# A minibinder for the aromatic face of a Paludibacterium acyltransferase

A phenylalanine sits at the centre of this site on the acyltransferase from Paludibacterium yongneupense, projecting from a helix lined with aromatic side chains and arginines. Nothing here is measured in a lab: both the structures and the effect of each swap are computed predictions.

Target sequence: MSRSMVRIICSKGGRFMQAFIQRWKALRNGAWISLGATLEIEPGGVLKVGRGVRIIRGSLVTVQKGAELVLEDGVWIGPYNIIYCAEHIHIGRNTRISHFCSIVDNNYDFRAGEDYFTAPKKTGGISIGRNSWLGAGSTVLRGVTIGEYCVLGANTLLQRGSLPAGTLCARTPDENRYSRIFAD

Starting minibinder, 63 residues: MLEMMKEFVNAMSPDDKKLIAKYIVVESDDPELNKKMKAALKAGDADKMGDLILEFSEQMMNQ

Predicted starting complex, target first:
């Protein structure tokens, strides 16, 4: 239900006061943002947090100007994750992100002869369906769509493309391996 | 800075103070503060919870 989400935006005041208000707003909505997590929300960026959402210590969540990050009810962001939202990232109900994952919806358009910091950014939304599980160390890049009930094995790299609902995507020592979790 | 936090905490309802107090017990690694906060929670002492929330805030601002 959309009215159950808390909108966390850039507010005026010192760093500690902003962090305190963010956690207080989340708590009043049944969400829990660890004191050890870092939220960097630029003016014009929006973080929407559903009920039961947890963001655990060590995680860094960045929402850039004009960007929107949506964490639906029950989403679990484990410790030491990086979520870098420059356009739009949507994580569906009850999805769990283990630890040391990177979910990044942008990349610099880096070419020979261009300055790294002045190159234009390329963005693409990321969507992760409900009831999915991202294994530790996984990386999800711009433009990826992950269906519901998906499981990523540890250290899985997903580049542009989609995983159908109910897919297990896991790495072997040499390459990524794919299996359907649910029988047809 | 602490004055603004004091005003913010004093405006909290007893239920809000209880909610924040529980959060601090989980998030703080100060065993003495946590012992006092648990006692205030058990007693339902919202004024003491407020005082302890301010003590925690001061510790965090000084880090």
């Amino acid at each position: 239900m959309s009215r159950s989400m808390v909108r966390i935006i850039c507010s005026k005041g010192g760093r500690f006061m902003q962090a305190f208000i963010q956690r207080w707003k989340a708590l009043r909505n049944g969400a829990w943002i660890s004191l050890g997590a870092t939220l960097e929300i630029e003016p014009g960026g929006v973080l929407k947090v559903g009920r039961g959402v947890r963001i655990i210590r060590g995680s860094l969540v960045t929402v850039q100007k004009g960007a929107e990050l949506v964490l639906e009810d029950g989403v679990w962001i484990g410790p030491y994750n990086i979520i870098y939202c420059a356009e739009h990232i949507h994580i569906g109900r009850n999805t769990r992100i283990s630890h040391f994952c990177s979910i990044v919806d942008n990349n610099y358009d880096f070419r020979a002869g261009e300055d790294y910091f002045t190159a234009p950014k390329k963005t693409g939304g990321i969507s992760i369906g409900r009831n999915s599980w991202l294994g530790a160390g996984s990386t999800v890049l711009r433009g990826v769509t992950i269906g519901e009930y998906c499981v990523l094995g540890a250290n899985t790299l997903l580049q542009r493309g989609s995983l159908p609902a109910g897919t297990l995507c896991a790495r072997t020592p040499d390459e990524n391996r794919y299996s359907r979790i649910f029988a047809d | 800075m602490l004055e603004m936090m004091k005003e913010f905490v004093n405006a909290m309802s007893p239920d809000d103070k209880k909610l924040i107090a529980k959060y601090i017990v989980v998030e703080s690694d100060d065993p003495e503060l946590n012992k006092k906060m648990k006692a205030a929670l058990k007693a339902g002492d919202a004024d003491k919870m407020g005082d302890l929330i301010l003590e925690f805030s001061e510790q965090m601002m000084n880090q």

That phenylalanine is target F20, flanked by F16 and W24. Binder helix 1 lays M5 and F8 along this row, while helix 4 surrounds target F16 with S57, M60 and M61. Binder helix 2 runs from D16, paired with target R28, to Y23 and E27, which hydrogen-bond to the target loop spanning W32 to L35.

Every swap is in the binder. Each mutant is built on and compared with the current lead, initially the starting design.

## The target loop and the hydrophobic row

F8->L + E27->D scores below the current lead. On helix 1, leucine keeps the phenylalanine's contacts with target F20 and W24 but loses M17 and I21. The shorter aspartate still bonds to the backbone of target L35, but drops the hydrogen bonds to W32 and S34. Either loss could be responsible, and new packing by binder M12 and Y23 apparently does not compensate.

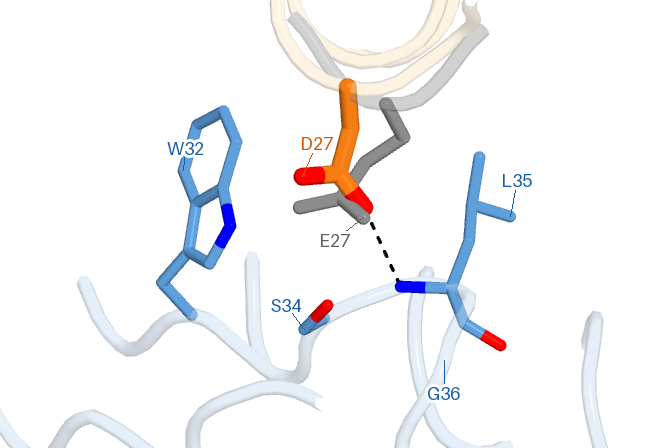
E27->D, with the old side chain in gray, the new one in orange, and target W32, S34, L35 and G36 in blue. Throughout, dashed lines are the polar contacts of just the one model drawn; the text follows the consensus of the predictions, so the two can differ.

With M5->F + E27->R, predicted affinity is far lower. Binder M5 lies across target F16, M17 and F20, where a rigid ring may fit less easily, and arginine cannot accept hydrogen bonds from the target loop as glutamate does. The mutant cannot be placed reliably, so both explanations are inferred from the old contacts.

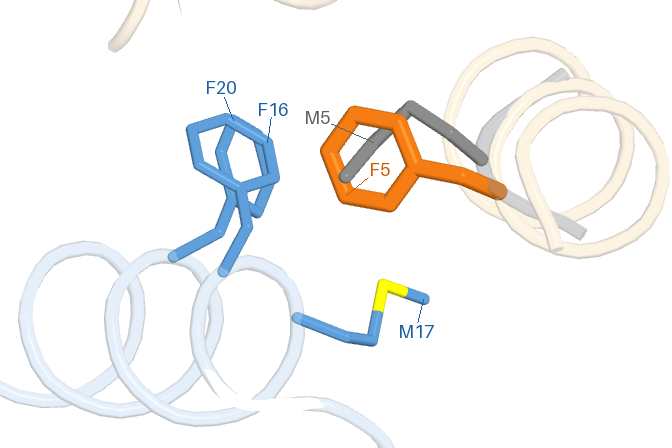
M5->F laid onto the earlier design's pose, beside target F16, M17 and F20.

D16->V + M60->V makes the modelled interaction much weaker. Valine has no charge to sustain the salt bridge to target R28, and less reach than methionine toward target F16. No dependable arrangement emerges to show what either valine touches.

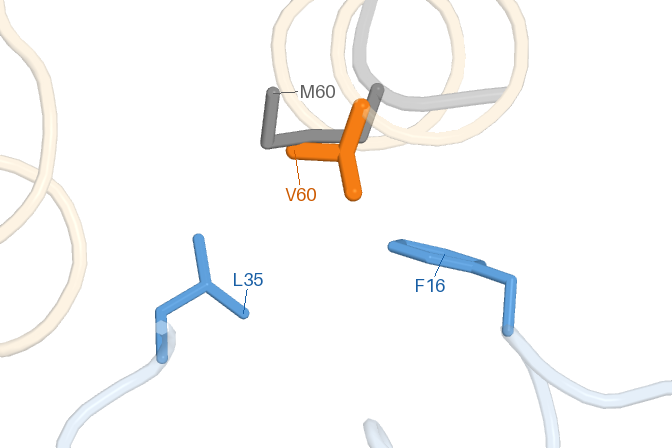
M60->V overlaid on the earlier pose, with target F16 and L35.

M5->I + D16->W scores far below the current lead, and its position on the target is uncertain. Tryptophan puts a bulky neutral ring in place of the acid facing target R28. Isoleucine stays hydrophobic, but its branched shape may not follow methionine's path across target F16, M17 and F20.

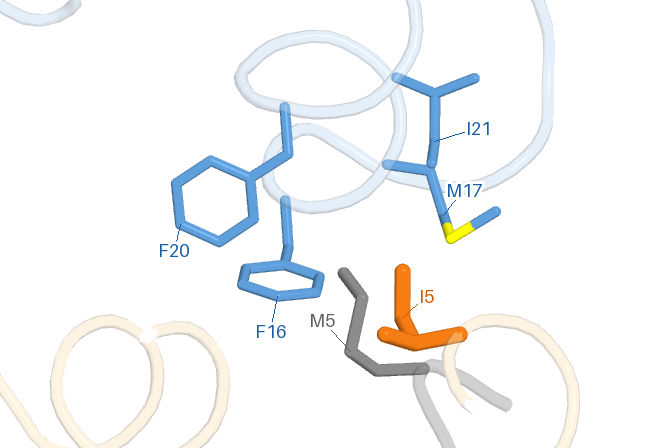
M5->I beside target F16, M17, F20 and I21.

## Helix 2, from the salt bridge to the loop

For V26->K + E27->M, the modelled interaction gets much weaker. Both original residues rest against target W32, and the glutamate also hydrogen-bonds to the loop. Methionine offers similar length without the carboxylate, a plausible cost, although the new contacts are unresolved and the lysine's share is unknown.

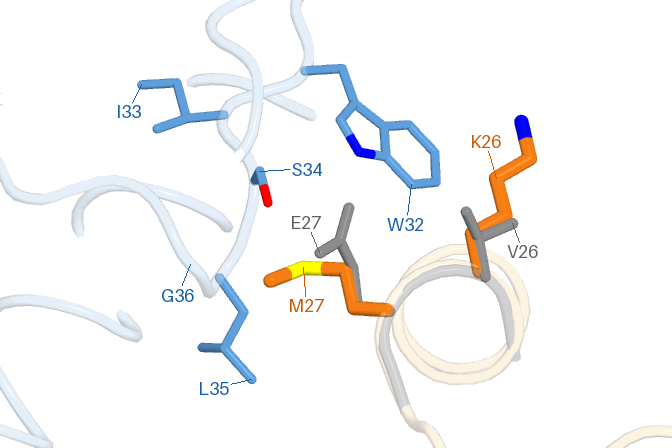
V26->K + E27->M on the earlier pose, along the target loop from W32 to G36.

E27->M + I53->F also has far lower predicted affinity, with no trustworthy placement. The loop again loses its acidic partner, while on helix 4 a larger ring may crowd target F20, which the isoleucine touches. Two poor results with methionine cast suspicion on the loss of binder E27 without isolating it.

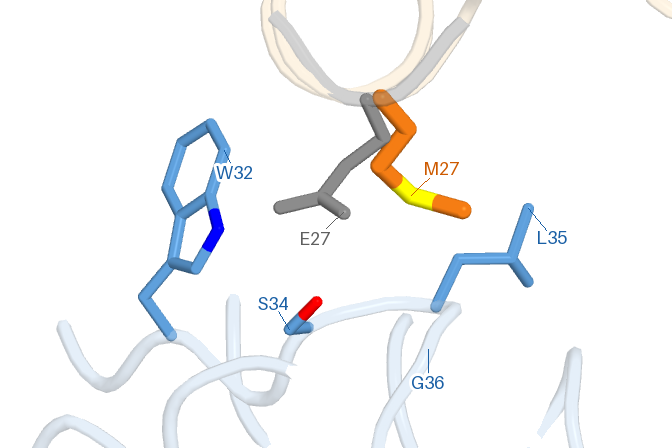
E27->M superimposed on the earlier pose, near target W32, S34 and L35.

D16->S + L19->V scores far below the current lead. Serine is polar but cannot form the salt bridge to target R28, and valine may be too short to cover target L27 and R28 as leucine does. The geometry is uncertain, but both swaps could loosen the same end of helix 2.

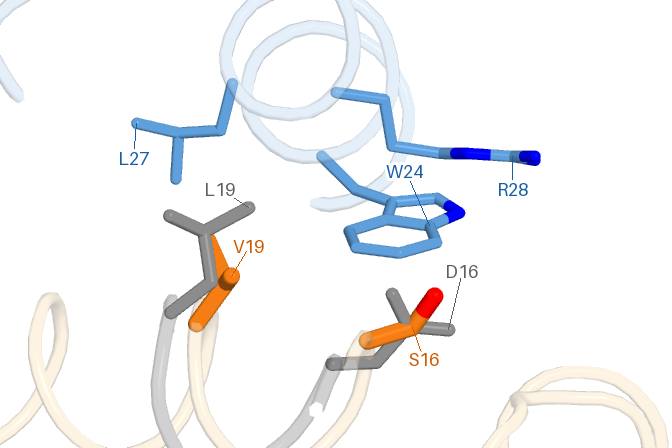
D16->S + L19->V facing target W24, L27 and R28.

Predicted affinity is much lower for L19->M + V26->I. The original leucine lies against target L27 and R28, and the valine against target W32. Both swaps are conservative, yet the mutant finds no reliable position, and the contacts do not explain so large a drop.

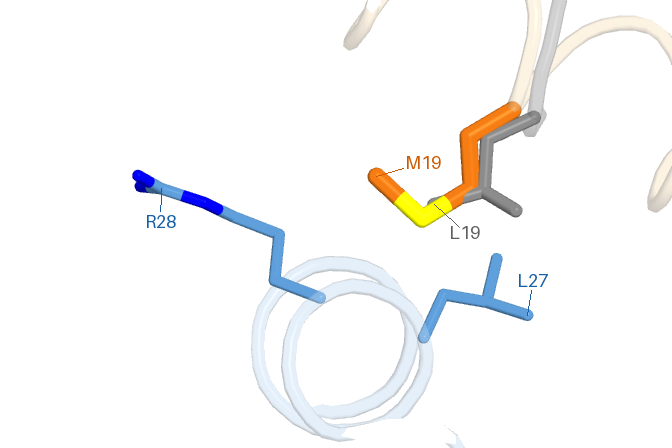
L19->M next to target L27 and R28.

With E27->Y + M61->A, the modelled interaction becomes far weaker. Tyrosine is a bulky, uncharged substitute for the acid at the target loop, and alanine removes most of a side chain that meets target F16. Both ends of the site may suffer, though the predicted complex is too uncertain to confirm it.

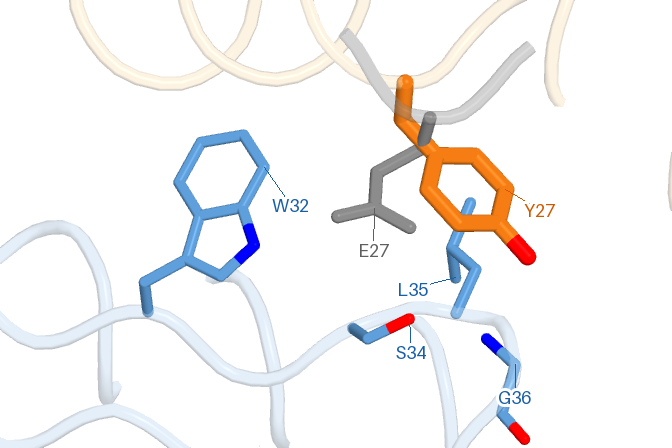
E27->Y beside target W32, S34, L35 and G36.

## The middle of helix 2

I20->Y + V26->K scores above the current lead and takes its place, so both swaps carry forward. Where isoleucine touches target F20 and W24, tyrosine also reaches target R23 and L27. Lysine keeps valine's contact with target W32. Nearby, binder D16 gains a hydrogen bond to target W24 and packing against R28, and binder Y23 gains a hydrogen bond to target R23. The ring's wider coverage is a likely contributor, but the lysine may matter too.

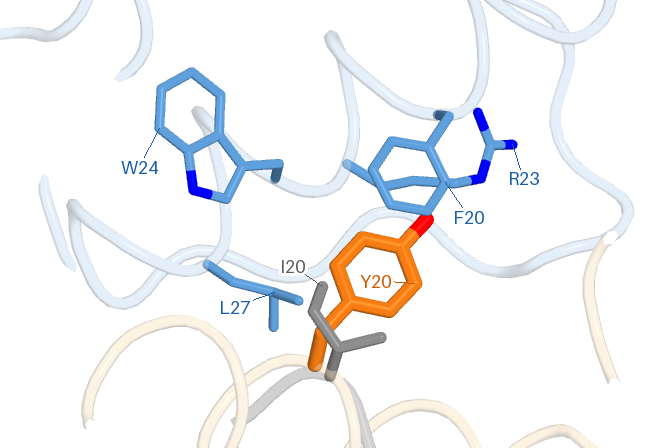
I20->Y among target F20, R23, W24 and L27.

Y20->D + K26->I sends predicted affinity far lower and leaves the binding mode unresolved. Aspartate gives up the ring's broad packing and would put a charge beside target F20, W24 and L27, which is probably costly even with target R23 nearby. The isoleucine's effect at target W32 cannot be separated out.

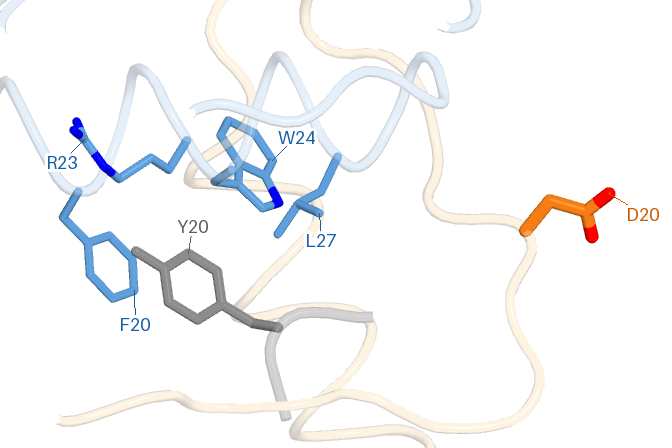
Y20->D laid onto the earlier pose, with target F20, R23, W24 and L27.

The modelled interaction gets much weaker with Y23->E + E27->N. Binder Y23 links the target's helix and loop, lying against R23, L27 and W32 while hydrogen-bonding to R23 and the backbone of I33 and L35. Glutamate is unlikely to do both jobs, and asparagine shortens and neutralizes the loop's other polar partner. No reliable new contacts are available.

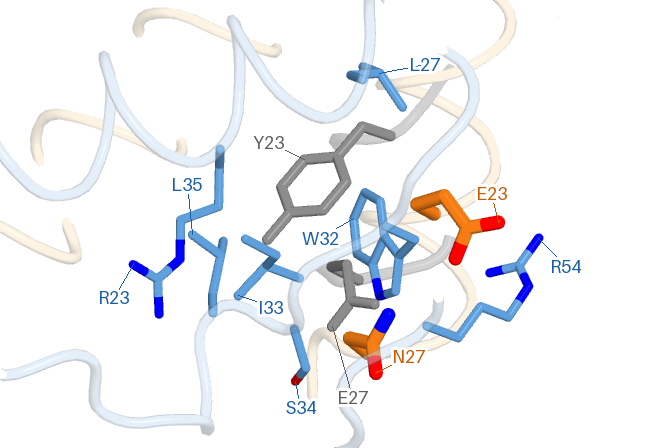
Y23->E + E27->N with target R23, L27 and the loop from W32 to L35.

## Helices 1 and 4 and the aromatic row

F8->L + M61->I has higher predicted affinity and becomes the current lead. This time leucine retains the phenylalanine's contacts with target M17, F20, I21 and W24, while isoleucine takes over from methionine on target F16. Binder M4 now meets target M17, and binder M12 meets target W24, suggesting a closer overall fit. Leucine is evidently tolerated here, which points toward E27->D as the earlier liability, although the background has changed.

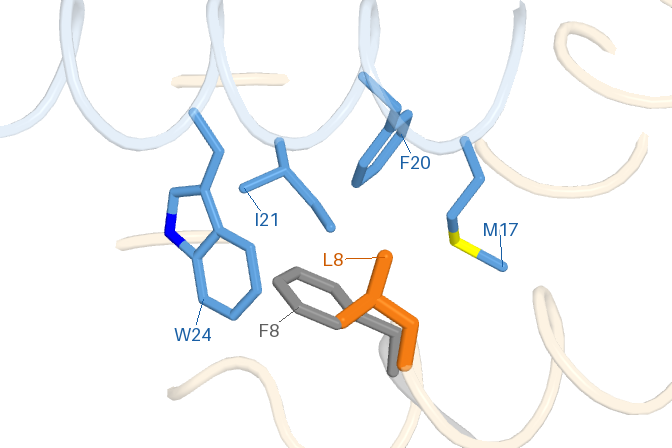
F8->L against target M17, F20, I21 and W24.

K22->R + I61->L scores about level with the current lead, and neither swap is kept. On helix 2, arginine only grazes target W32, as lysine does. Leucine preserves the contact with target F16 and adds a backbone hydrogen bond to target K12, with no evident net benefit.

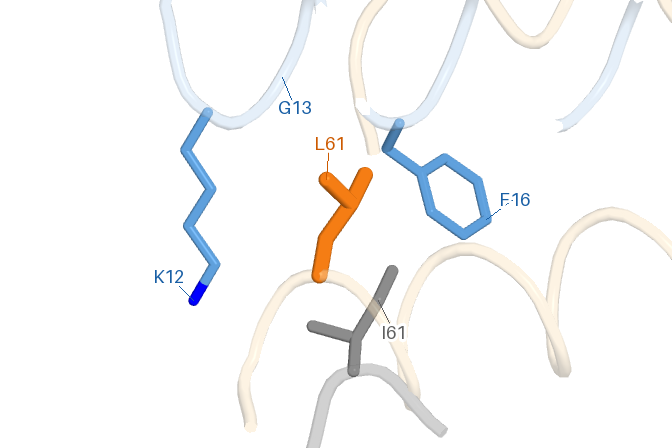
I61->L near target K12, G13 and F16.

With F56->W + S57->A, the modelled interaction gets stronger, and both swaps join the current lead. Phenylalanine touches only target L35, whereas the larger tryptophan spans target F16, F20 and L35, plausibly tying the aromatic row to the loop. Alanine keeps serine's contact with target F16 and may suit that nonpolar ring better. Binder Y20 also gains a hydrogen bond to the backbone of target F20. The credit belongs to the pair.

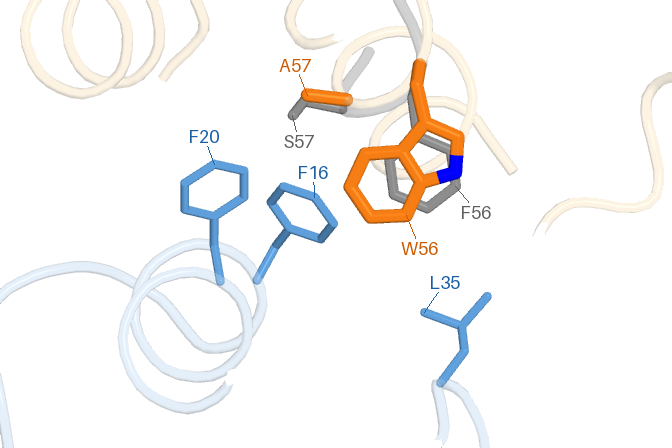
F56->W + S57->A beside target F16, F20 and L35.

M12->H + A57->I scores far below the current lead. Binder M12 reaches from a loop onto target F20 and W24, a greasy patch that may disfavor the more polar histidine. Isoleucine could be too large for alanine's place against target F16. Without a dependable structure, both remain conjectures.

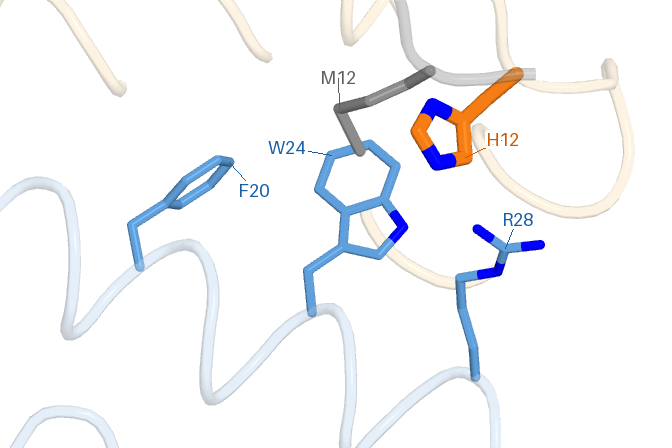
M12->H near target F20, W24 and R28.

Predicted affinity falls far lower with D16->N + M60->N, so the current lead stands. Binder D16 hydrogen-bonds to target W24 and pairs with target R28; asparagine keeps its shape but loses its charge. The other asparagine puts a short polar group where methionine now covers target F16 and L35. The mutant's placement is uncertain, and either change could account for the drop.

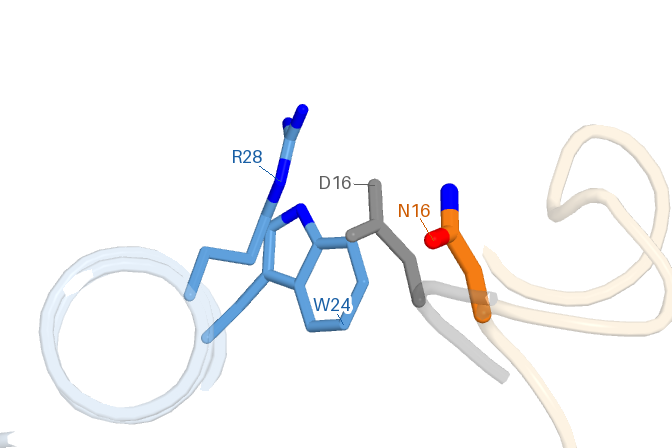
D16->N facing target W24 and R28.

## The assembled interface

The best design carries F8->L + I20->Y + V26->K + F56->W + S57->A + M61->I. It scores far above the starting design, and its interface is predicted with confidence.

Final sequence: MLEMMKELVNAMSPDDKKLYAKYIVKESDDPELNKKMKAALKAGDADKMGDLILEWAEQMINQ

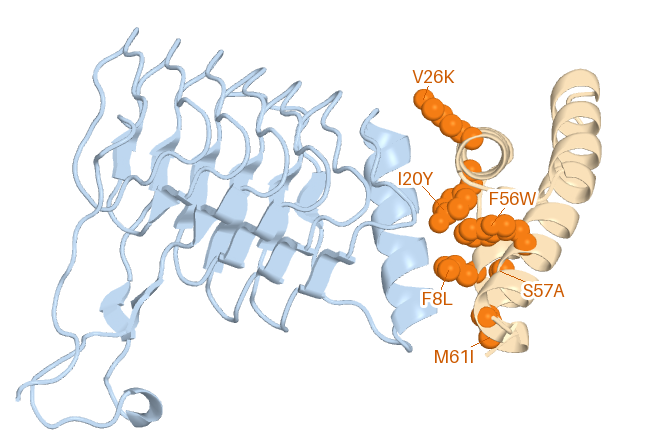
The whole final complex, with the target in pale blue, the binder in pale orange and side chains that differ from the start as orange spheres.

The predictions favor broad hydrophobic coverage of target F16, F20 and W24. On the binder, that means large aromatics at Y20 and W56, supported by methionines at 5, 12 and 60 and aliphatic side chains at L8, L19 and I53. Binder position 57 appears to need a small residue, 61 accommodates isoleucine or leucine, and lysine at 26 can lie against target W32.

They also favor keeping the polar anchors along helix 2: binder D16 for target R28 and W24, binder Y23 between the target's helix and loop, and the full reach of binder E27 for target W32 and the L35 backbone.

Because every mutant carries two swaps, these preferences are inferences. The predictions argue against removing either acidic anchor, replacing either tyrosine with an acid, putting polar side chains at binder 12 or 60, or adding bulk at binder 53 or 57. Even hydrophobic substitutes for binder M5 and L19 deserve caution, since every mutant containing one has far lower predicted affinity.